A nanobody against an FeS cluster biogenesis protein

The surface this nanobody covers is made mostly of strands, with nonpolar side chains, exposed backbone groups and a few polar loop residues. It belongs to an FeS cluster biogenesis domain-containing protein from Peptoniphilus. All structures and outcomes here are computed, and none has been measured.

Target sequence: MRIDSLALKYLHENSIDYIVIKSTMDIQFLGCACGGGTEAKIVPVVEEGRGEFKDSSKFILEVIDNINVYIGKSILNNLDDNSEVSVESKFFKKKLVVKNFKSEVLNKI

Starting nanobody: QVQLQESGGGLVQAGGSLRLSCAKSGRTSSIHSIGWFRQAPGKEREFVAAINYILGSPNYADSVKGRFTILRDKGMNTAYLQMNSLEPEDTAVYYCAAIQATDDDFKFEIFWGQGTQVTVSS

Structure prediction before any mutation:
């Protein structure tokens, strides 16, 4: 897993001491190619923090480019060497995202 | 766990509007997503709309884009589906569903409401 240069700049400019990578469950419409099916799948969420992250047995710490990155143990298999923390701009706000996350489909609903 | 109750269904003329509500009760913490589904007589249940409260991104079935809007409350126990430009083909029982994280934060379950009838007359 890597942090891209724009995300690293964002973290430094905003004095962010750590990030947390975890997941949420999203309901996604597959479109007409799959008969209009719907799936519930795991997608990544990135949170930012300052100071000290309170210890949790559900996370591991990885230090990347001097940034403390706390990764949820349940999503370690959804990440690999190609996974990357990036920044996106939406509605004039910047938001940290994970590229190349291996989203798993948990239910077709 | 969470319990869901739909309301706001009824009879409406084609071209009309309805707003459905999904009231949440019981354990309402750790709800990540709310969805709306519908089932017409003799058909499979189909997706209408969903929103993820963490991501903030709604998504819609192609058949309802531009006509229906899923609305989230600001931490309230109610989600809404605004339905505009209703057509007879929108006639169905409408269900809300919630995806809730368990105490593990890494296991998710889906819960369904009882449904509300929407009938669109020509």
């Amino acid at each position: 897993m890597r942090i891209d240069s724009l995300a690293l700049k964002y973290l430094h400019e905003n004095s962010i001491d750590y990030i947390v990578i975890k997941s949420t469950m999203d309901i996604q419409f597959l479109g007409c190619a799959c008969g209009g099916g719907t799936e519930a799948k795991i997608v990544p969420v990135v949170e930012e923090g300052r100071g000290e992250f309170k210890d949790s047995s559900k996370f591991i710490l990885e230090v990347i480019d001097n940034i403390n990155v706390y990764i949820g143990k349940s999503i370690l298999n959804n990440l690999d060497d190609n996974s990357e923390v990036s920044v996106e701009s939406k509605f004039f706000k910047k938001k940290l995202v994970v590229k190349n996350f291996k989203s798993e489909v948990l239910n077709k609903i | 766990q969470v319990q869901l109750q739909e309301s706001g269904g009824g009879l409406v003329q084609a071209g009309g509007s309805l707003r459905l509500s999904c009231a949440k009760s019981g354990r309402t913490s750790s709800i990540h997503s709310i969805g709306w589904f519908r089932q017409a007589p003799g058909k499979e249940r189909e997706f209408v709309a969903a929103i993820n409260y963490i991501l903030g991104s709604p998504n819609y079935a192609d058949s309802v884009k531009g006509r229906f809007t899923i609305l989230r409350d600001k931490g309230m126990n109610t989600a809404y589906l605004q339905m505009n430009s209703l057509e007879p083909e929108d006639t169905a029982v409408y269900y809300c569903a919630a995806i809730q994280a368990t105490d593990d934060d890494f296991k998710f379950e889906i819960f369904w409401g009882q449904g509300t009838q929407v009938t669109v007359s020509s």

Numbering runs sequentially along each chain, without an antibody numbering scheme. At the outset, the binder's CDR loops lie along target T24 through I27, while its framework meets target F29, T38 and I109. Substitutions are always in the binder, and each variant is made from and compared with the running best, initially the starting nanobody.

1. In CDR3, D104 grazes target K58 and I110 rests against target I109. What does D104→E/I110→K do? Prediction: The pair is strongly disfavored by the calculation, and no reliable pose emerges. Putting a charge against nonpolar I109 may be costly, though the substitutions are not tested separately.

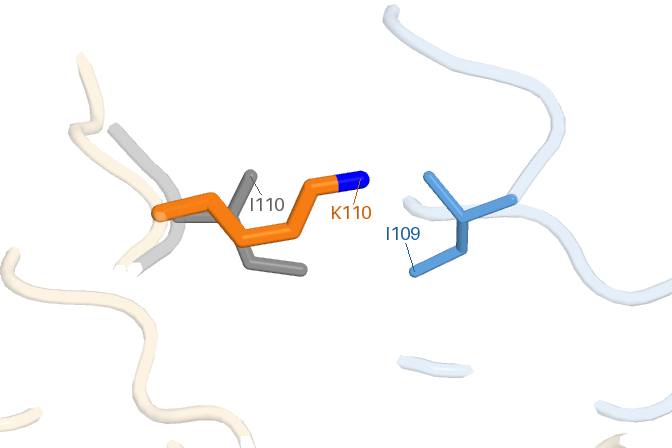
I110→K beside target I109, overlaid on the earlier pose, with the old side chain gray, the new one orange and target residues blue. Only one of the repeated predictions is pictured each time, with dashes for its possible hydrogen bonds; only those that persist from model to model count as bonds in the text.

2. Also in CDR3, A101 has no lasting contact, and F106 lies against target K58 and S74. How does A101→Y/F106→L fare? Prediction: It is predicted to stabilize the complex and becomes the running best. Y101 hydrogen-bonds to target S23 and also touches target T24, M25, I42 and L106, while binder L106 keeps S74. The pose shifts: binder H32 and S33 lose hydrogen bonds as N59 and D103 gain them. The ring plausibly fills unused surface, but the credit belongs to the pair.

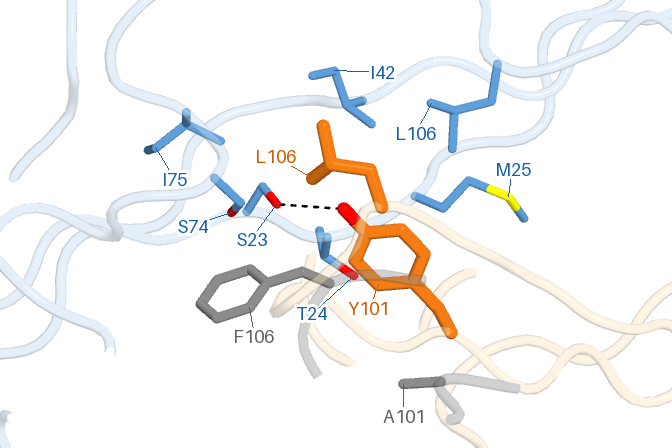
A101→Y/F106→L with target S23, T24, M25, I42, S74 and L106.

3. S33 in CDR1 now only brushes target M25. What follows from S33→T? Prediction: The calculation sees little difference, so S33 stays. Threonine hydrogen-bonds to the target's M25 backbone and reaches I27, yet these contacts bring no clear gain.

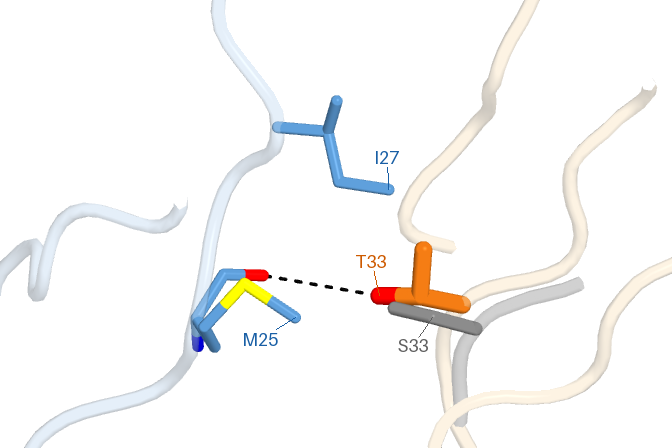
S33→T with target M25 and I27.

4. N59 in CDR2 hydrogen-bonds to target D26 and the I27 backbone, while F108 in CDR3 covers target M25, A40, L106, N107 and I109. What about N59→Y/F108→V? Prediction: This variant is disfavored and set aside. Y59 leans on target I27 and Q28 without those hydrogen bonds, V108 retains only M25 and I109, and the framework loses target F29. Lost polar pairing and reduced nonpolar coverage could both contribute.

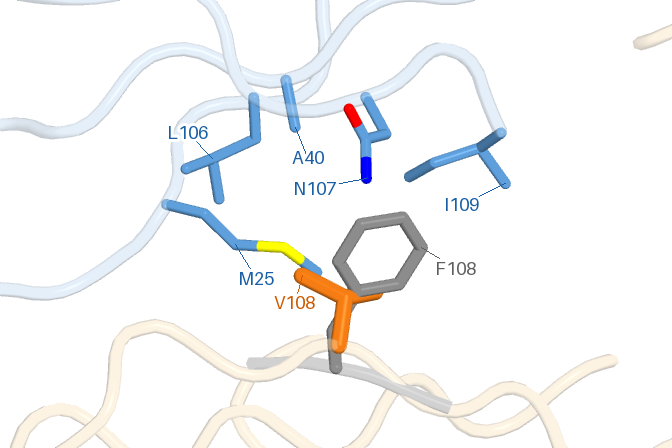
F108→V with target M25, A40, L106, N107 and I109.

5. I99 in CDR3 sits against target M25 and I27. What is the effect of I99→K? Prediction: It is predicted to destabilize the complex severely, leaving no dependable pose. Lysine probably has to shed water in a nonpolar site that offers nothing to offset its charge.

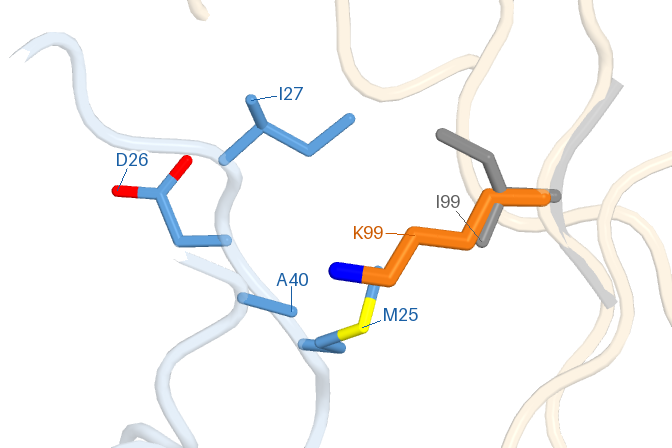
I99→K overlaid on the earlier pose, with target M25, D26, I27 and A40.

6. A50 in CDR2 touches target I27. How does A50→V compare? Prediction: The two come out level, and alanine remains. Valine meets the same residue, suggesting room for a somewhat larger nonpolar group but little reward.

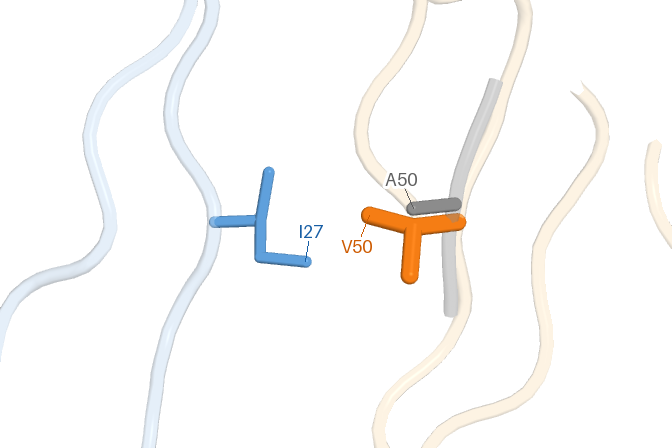
A50→V with target I27.

7. Return to I99, beside target M25 and I27. What does I99→L do? Prediction: Computed stability hardly moves, and isoleucine is kept. Leucine holds I27 but leaves M25, and binder N59 loses its bond to target D26. Together with the lysine result, this suggests that nonpolar character matters more here than exact shape.

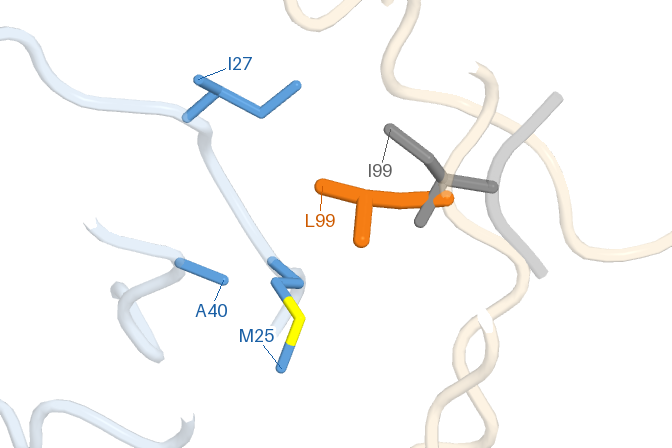
I99→L with target M25, I27 and A40.

8. In CDR3, the D103 backbone hydrogen-bonds to target S74, and D104 forms a salt bridge with target K58. What comes of D103→S/D104→R? Prediction: The pair is neither favored nor disfavored, and is not adopted. S103 keeps the S74 bond and adds hydrogen bonds to target S23, while R104 touches K58 without a salt bridge. Either that bridge contributes little or the new bonds compensate.

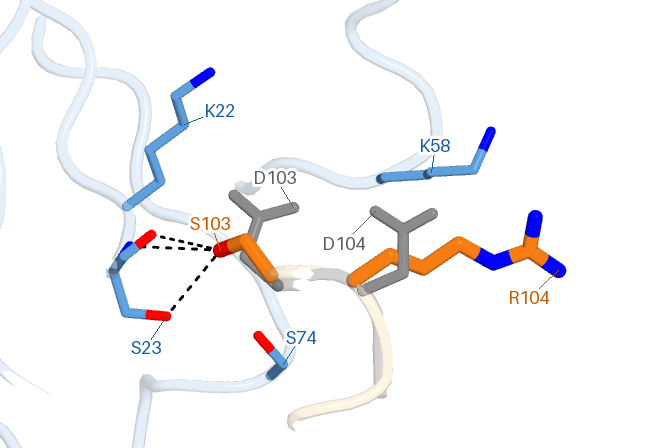
D103→S/D104→R with target K22, S23, K58 and S74.

9. N52 in CDR2 hydrogen-bonds to target T24 and the M25 backbone, and Y101 spans the patch around target S23 and I42. How does N52→F/Y101→T fare? Prediction: The calculation heavily disfavors it and finds no trustworthy pose. Phenylalanine cannot make asparagine's hydrogen bonds, and threonine lacks tyrosine's reach, so either might be responsible.

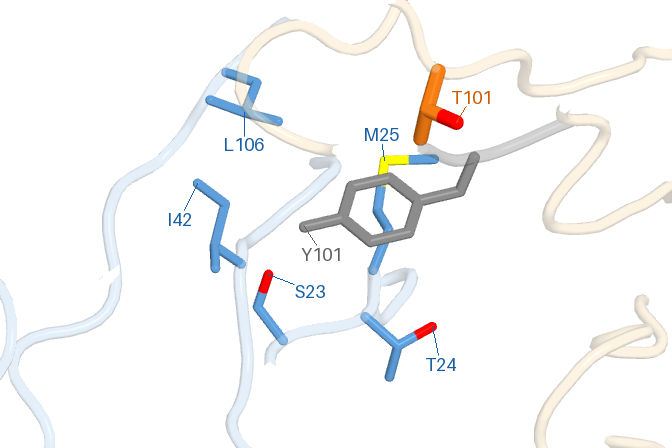
Y101→T with target S23, T24, M25, I42 and L106.

10. Y101 hydrogen-bonds to target S23, and binder L106 touches target S74. What happens with Y101→F/L106→W? Prediction: A large destabilization is predicted. F101 retains only target T24 and M25, whereas W106 spreads over target I42, S74, N78, E104 and L106. The missing hydroxyl may matter, or tryptophan may crowd the neighboring ring off its patch.

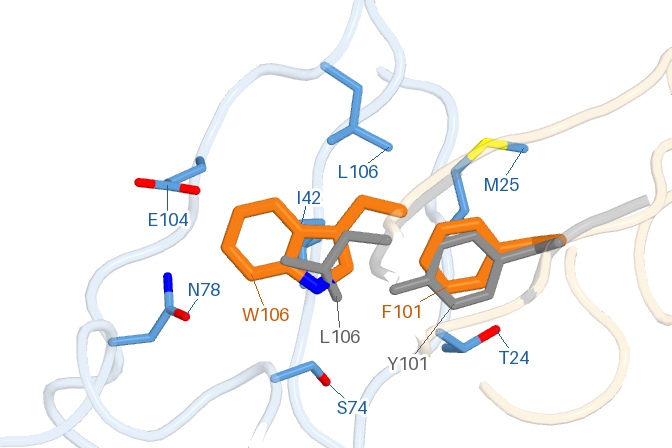
Y101→F/L106→W with target T24, M25, I42, S74, N78, E104 and L106.

11. Binder D103 and L106 both meet target S74, the former through its backbone. What does D103→Q/L106→D do? Prediction: It is disfavored relative to the running best. Q103 keeps its bond and adds target K22 and the S23 backbone, but D106 scarcely reaches S74, and the framework loses target F29. A carboxylate may be poorly suited to a site near nonpolar target I42, although glutamine could share the blame.

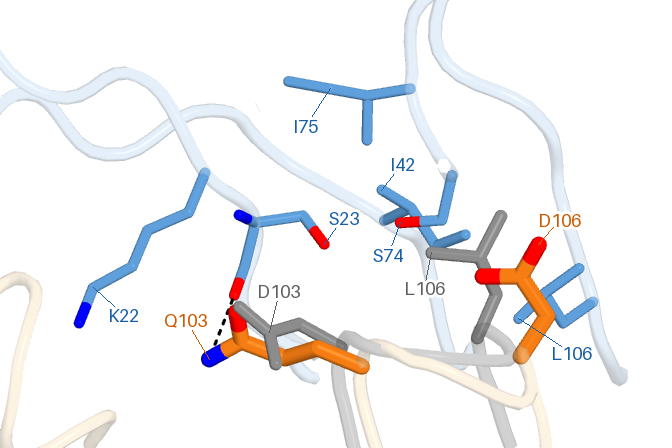
D103→Q/L106→D with target K22, S23, I42, S74, I75 and L106.

12. Y101 contacts target S23, T24, M25, I42 and L106. What is the result of Y101→N alone? Prediction: This substitution is predicted to destabilize the complex greatly. Asparagine makes no persistent contact, and binder N59 and D103 lose their bonds to target D26 and S74. Tyrosine appears to anchor the pose in a way that a short polar side chain cannot.

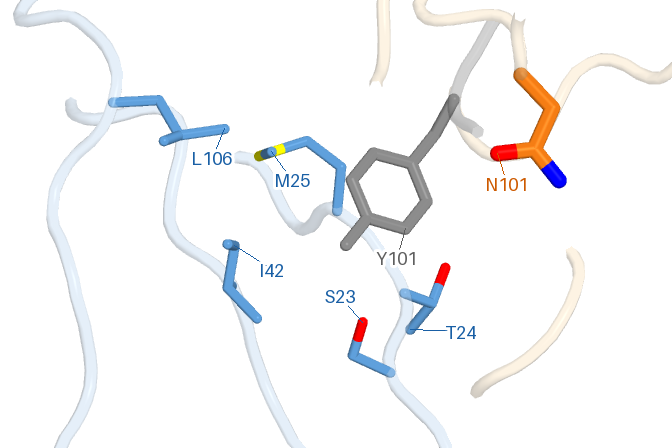
Y101→N with target S23, T24, M25, I42 and L106.

13. S33 skims target M25, while N52 hydrogen-bonds to that residue's backbone and to target T24. How about S33→G/N52→W? Prediction: The variant is sharply disfavored, with no credible pose. As in variant 9, an aromatic ring replaces N52, hinting that this site needs a compact polar group, though neither variant isolates the change.

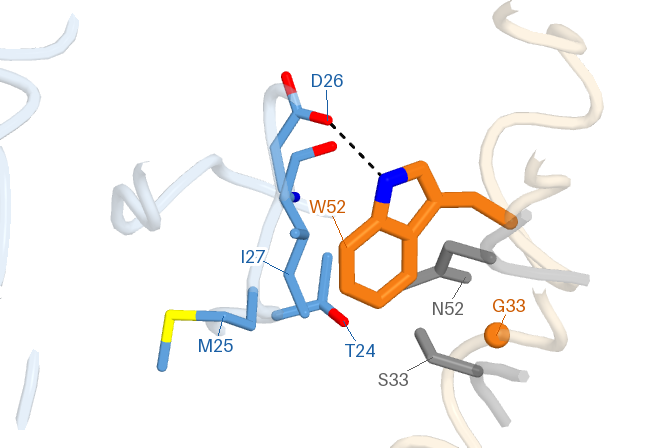
S33→G/N52→W with target T24, M25, D26 and I27.

14. Consider S33 again, with its marginal contact to target M25. What does S33→I do? Prediction: The calculation favors it, making this the running best. Isoleucine settles against M25. Since threonine made little difference, the gain probably comes from a larger, wholly nonpolar side chain covering the methionine.

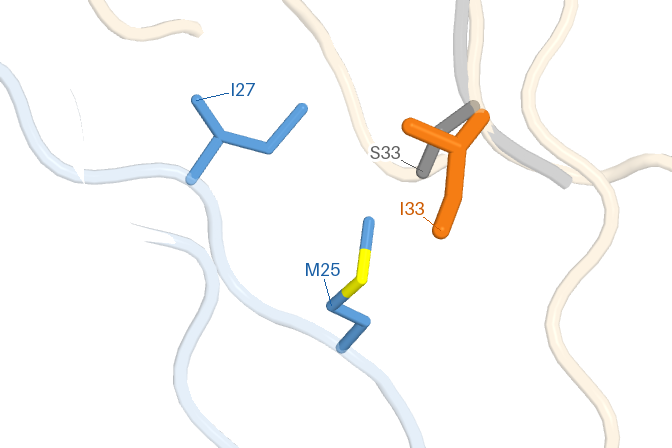
S33→I with target M25 and I27.

15. D103 now touches target K22 and bonds to S74, while binder L106 lies against target I42 and S74. How does D103→E/L106→Y compare? Prediction: It is predicted to destabilize the complex and is dropped. E103 hydrogen-bonds to target S74 and the S23 backbone, and Y106 to target N78 and the S74 backbone, but Y101 loses some contact with S23. The added bonds do not explain the decline, which may reflect crowding of Y101.

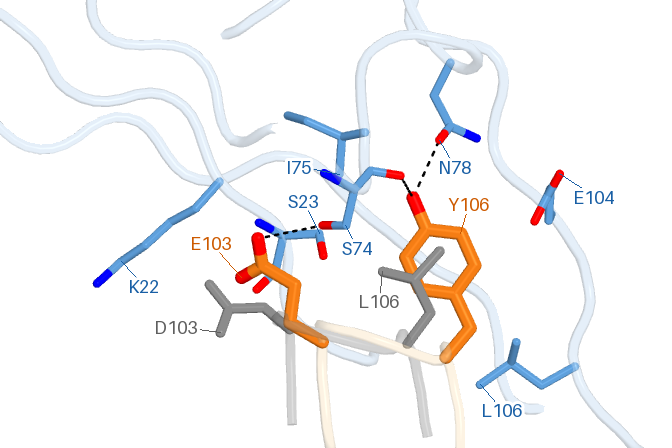
D103→E/L106→Y with target K22, S23, S74, I75, N78, E104 and L106.

16. F108 covers target M25, A40, L106, N107 and I109. What follows from F108→Y? Prediction: Modelled stability is essentially unchanged, so phenylalanine stays. Tyrosine keeps these contacts except A40, suggesting that the ring does the work and the hydroxyl adds little.

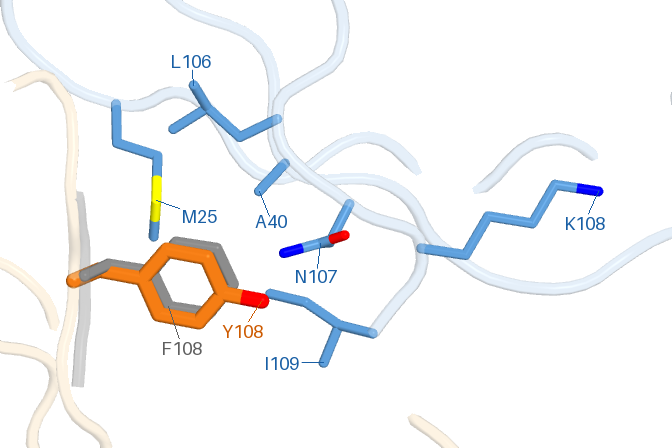
F108→Y with target M25, A40, L106, N107 and I109.

17. T102 in CDR3 makes no sustained contact with the target. What does T102→D do? Prediction: The calculation is indifferent, and threonine is retained. Aspartate finds no partner either, so its charge presumably stays in solvent.

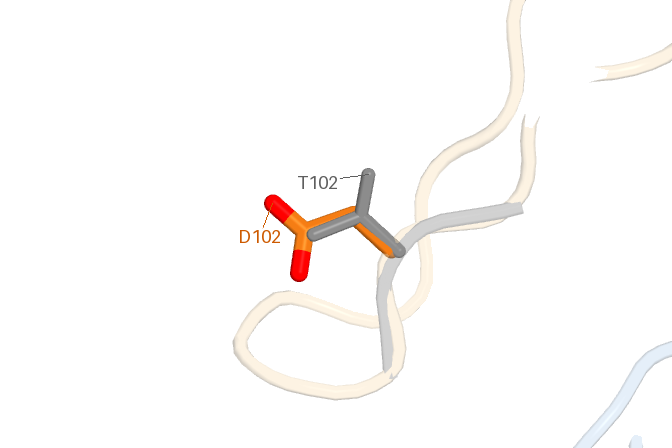
T102→D, with no target residue close enough to be drawn.

The best design overall is variant 14, carrying S33→I/A101→Y/F106→L. The calculation strongly favors it over the starting nanobody and models its interface with confidence.

Final nanobody: QVQLQESGGGLVQAGGSLRLSCAKSGRTSSIHIIGWFRQAPGKEREFVAAINYILGSPNYADSVKGRFTILRDKGMNTAYLQMNSLEPEDTAVYYCAAIQYTDDDLKFEIFWGQGTQVTVSS

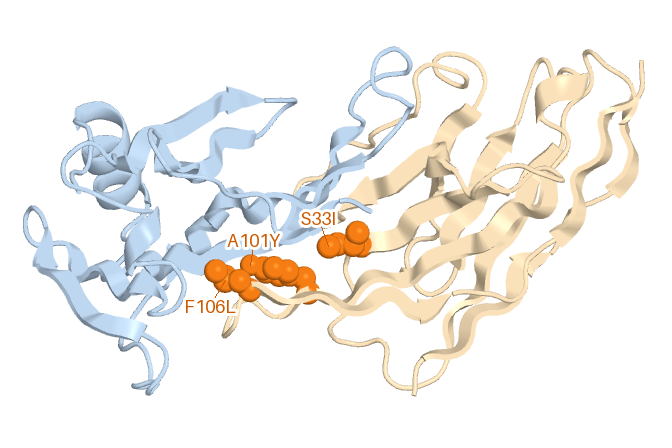
The final complex, with the target pale blue, the binder pale orange and side chains that differ from the start as orange spheres.

For this target, the predictions favor nonpolar coverage of M25 and its neighbors: isoleucine at binder position 33, isoleucine or leucine at 99, and an aromatic ring at 108. They favor tyrosine at 101, bridging target S23 and the nonpolar patch at I42, with a modest leucine nearby at 106. Binder N52 and N59 supply hydrogen bonds along the target's T24 to I27 strand, and framework F47, never varied, covers target I27, F29 and T38. Positions 50 and 102 tolerate the substitutions tried, as do 103 and 104 when changed together to serine and arginine.

The clearest things to avoid are lysine at 99 and a short polar residue at 101. Evidence from paired substitutions also cautions against rings at 52 or 59, tryptophan, tyrosine or aspartate at 106, valine at 108 and lysine at 110. Extra contacts alone do not ensure a better predicted complex.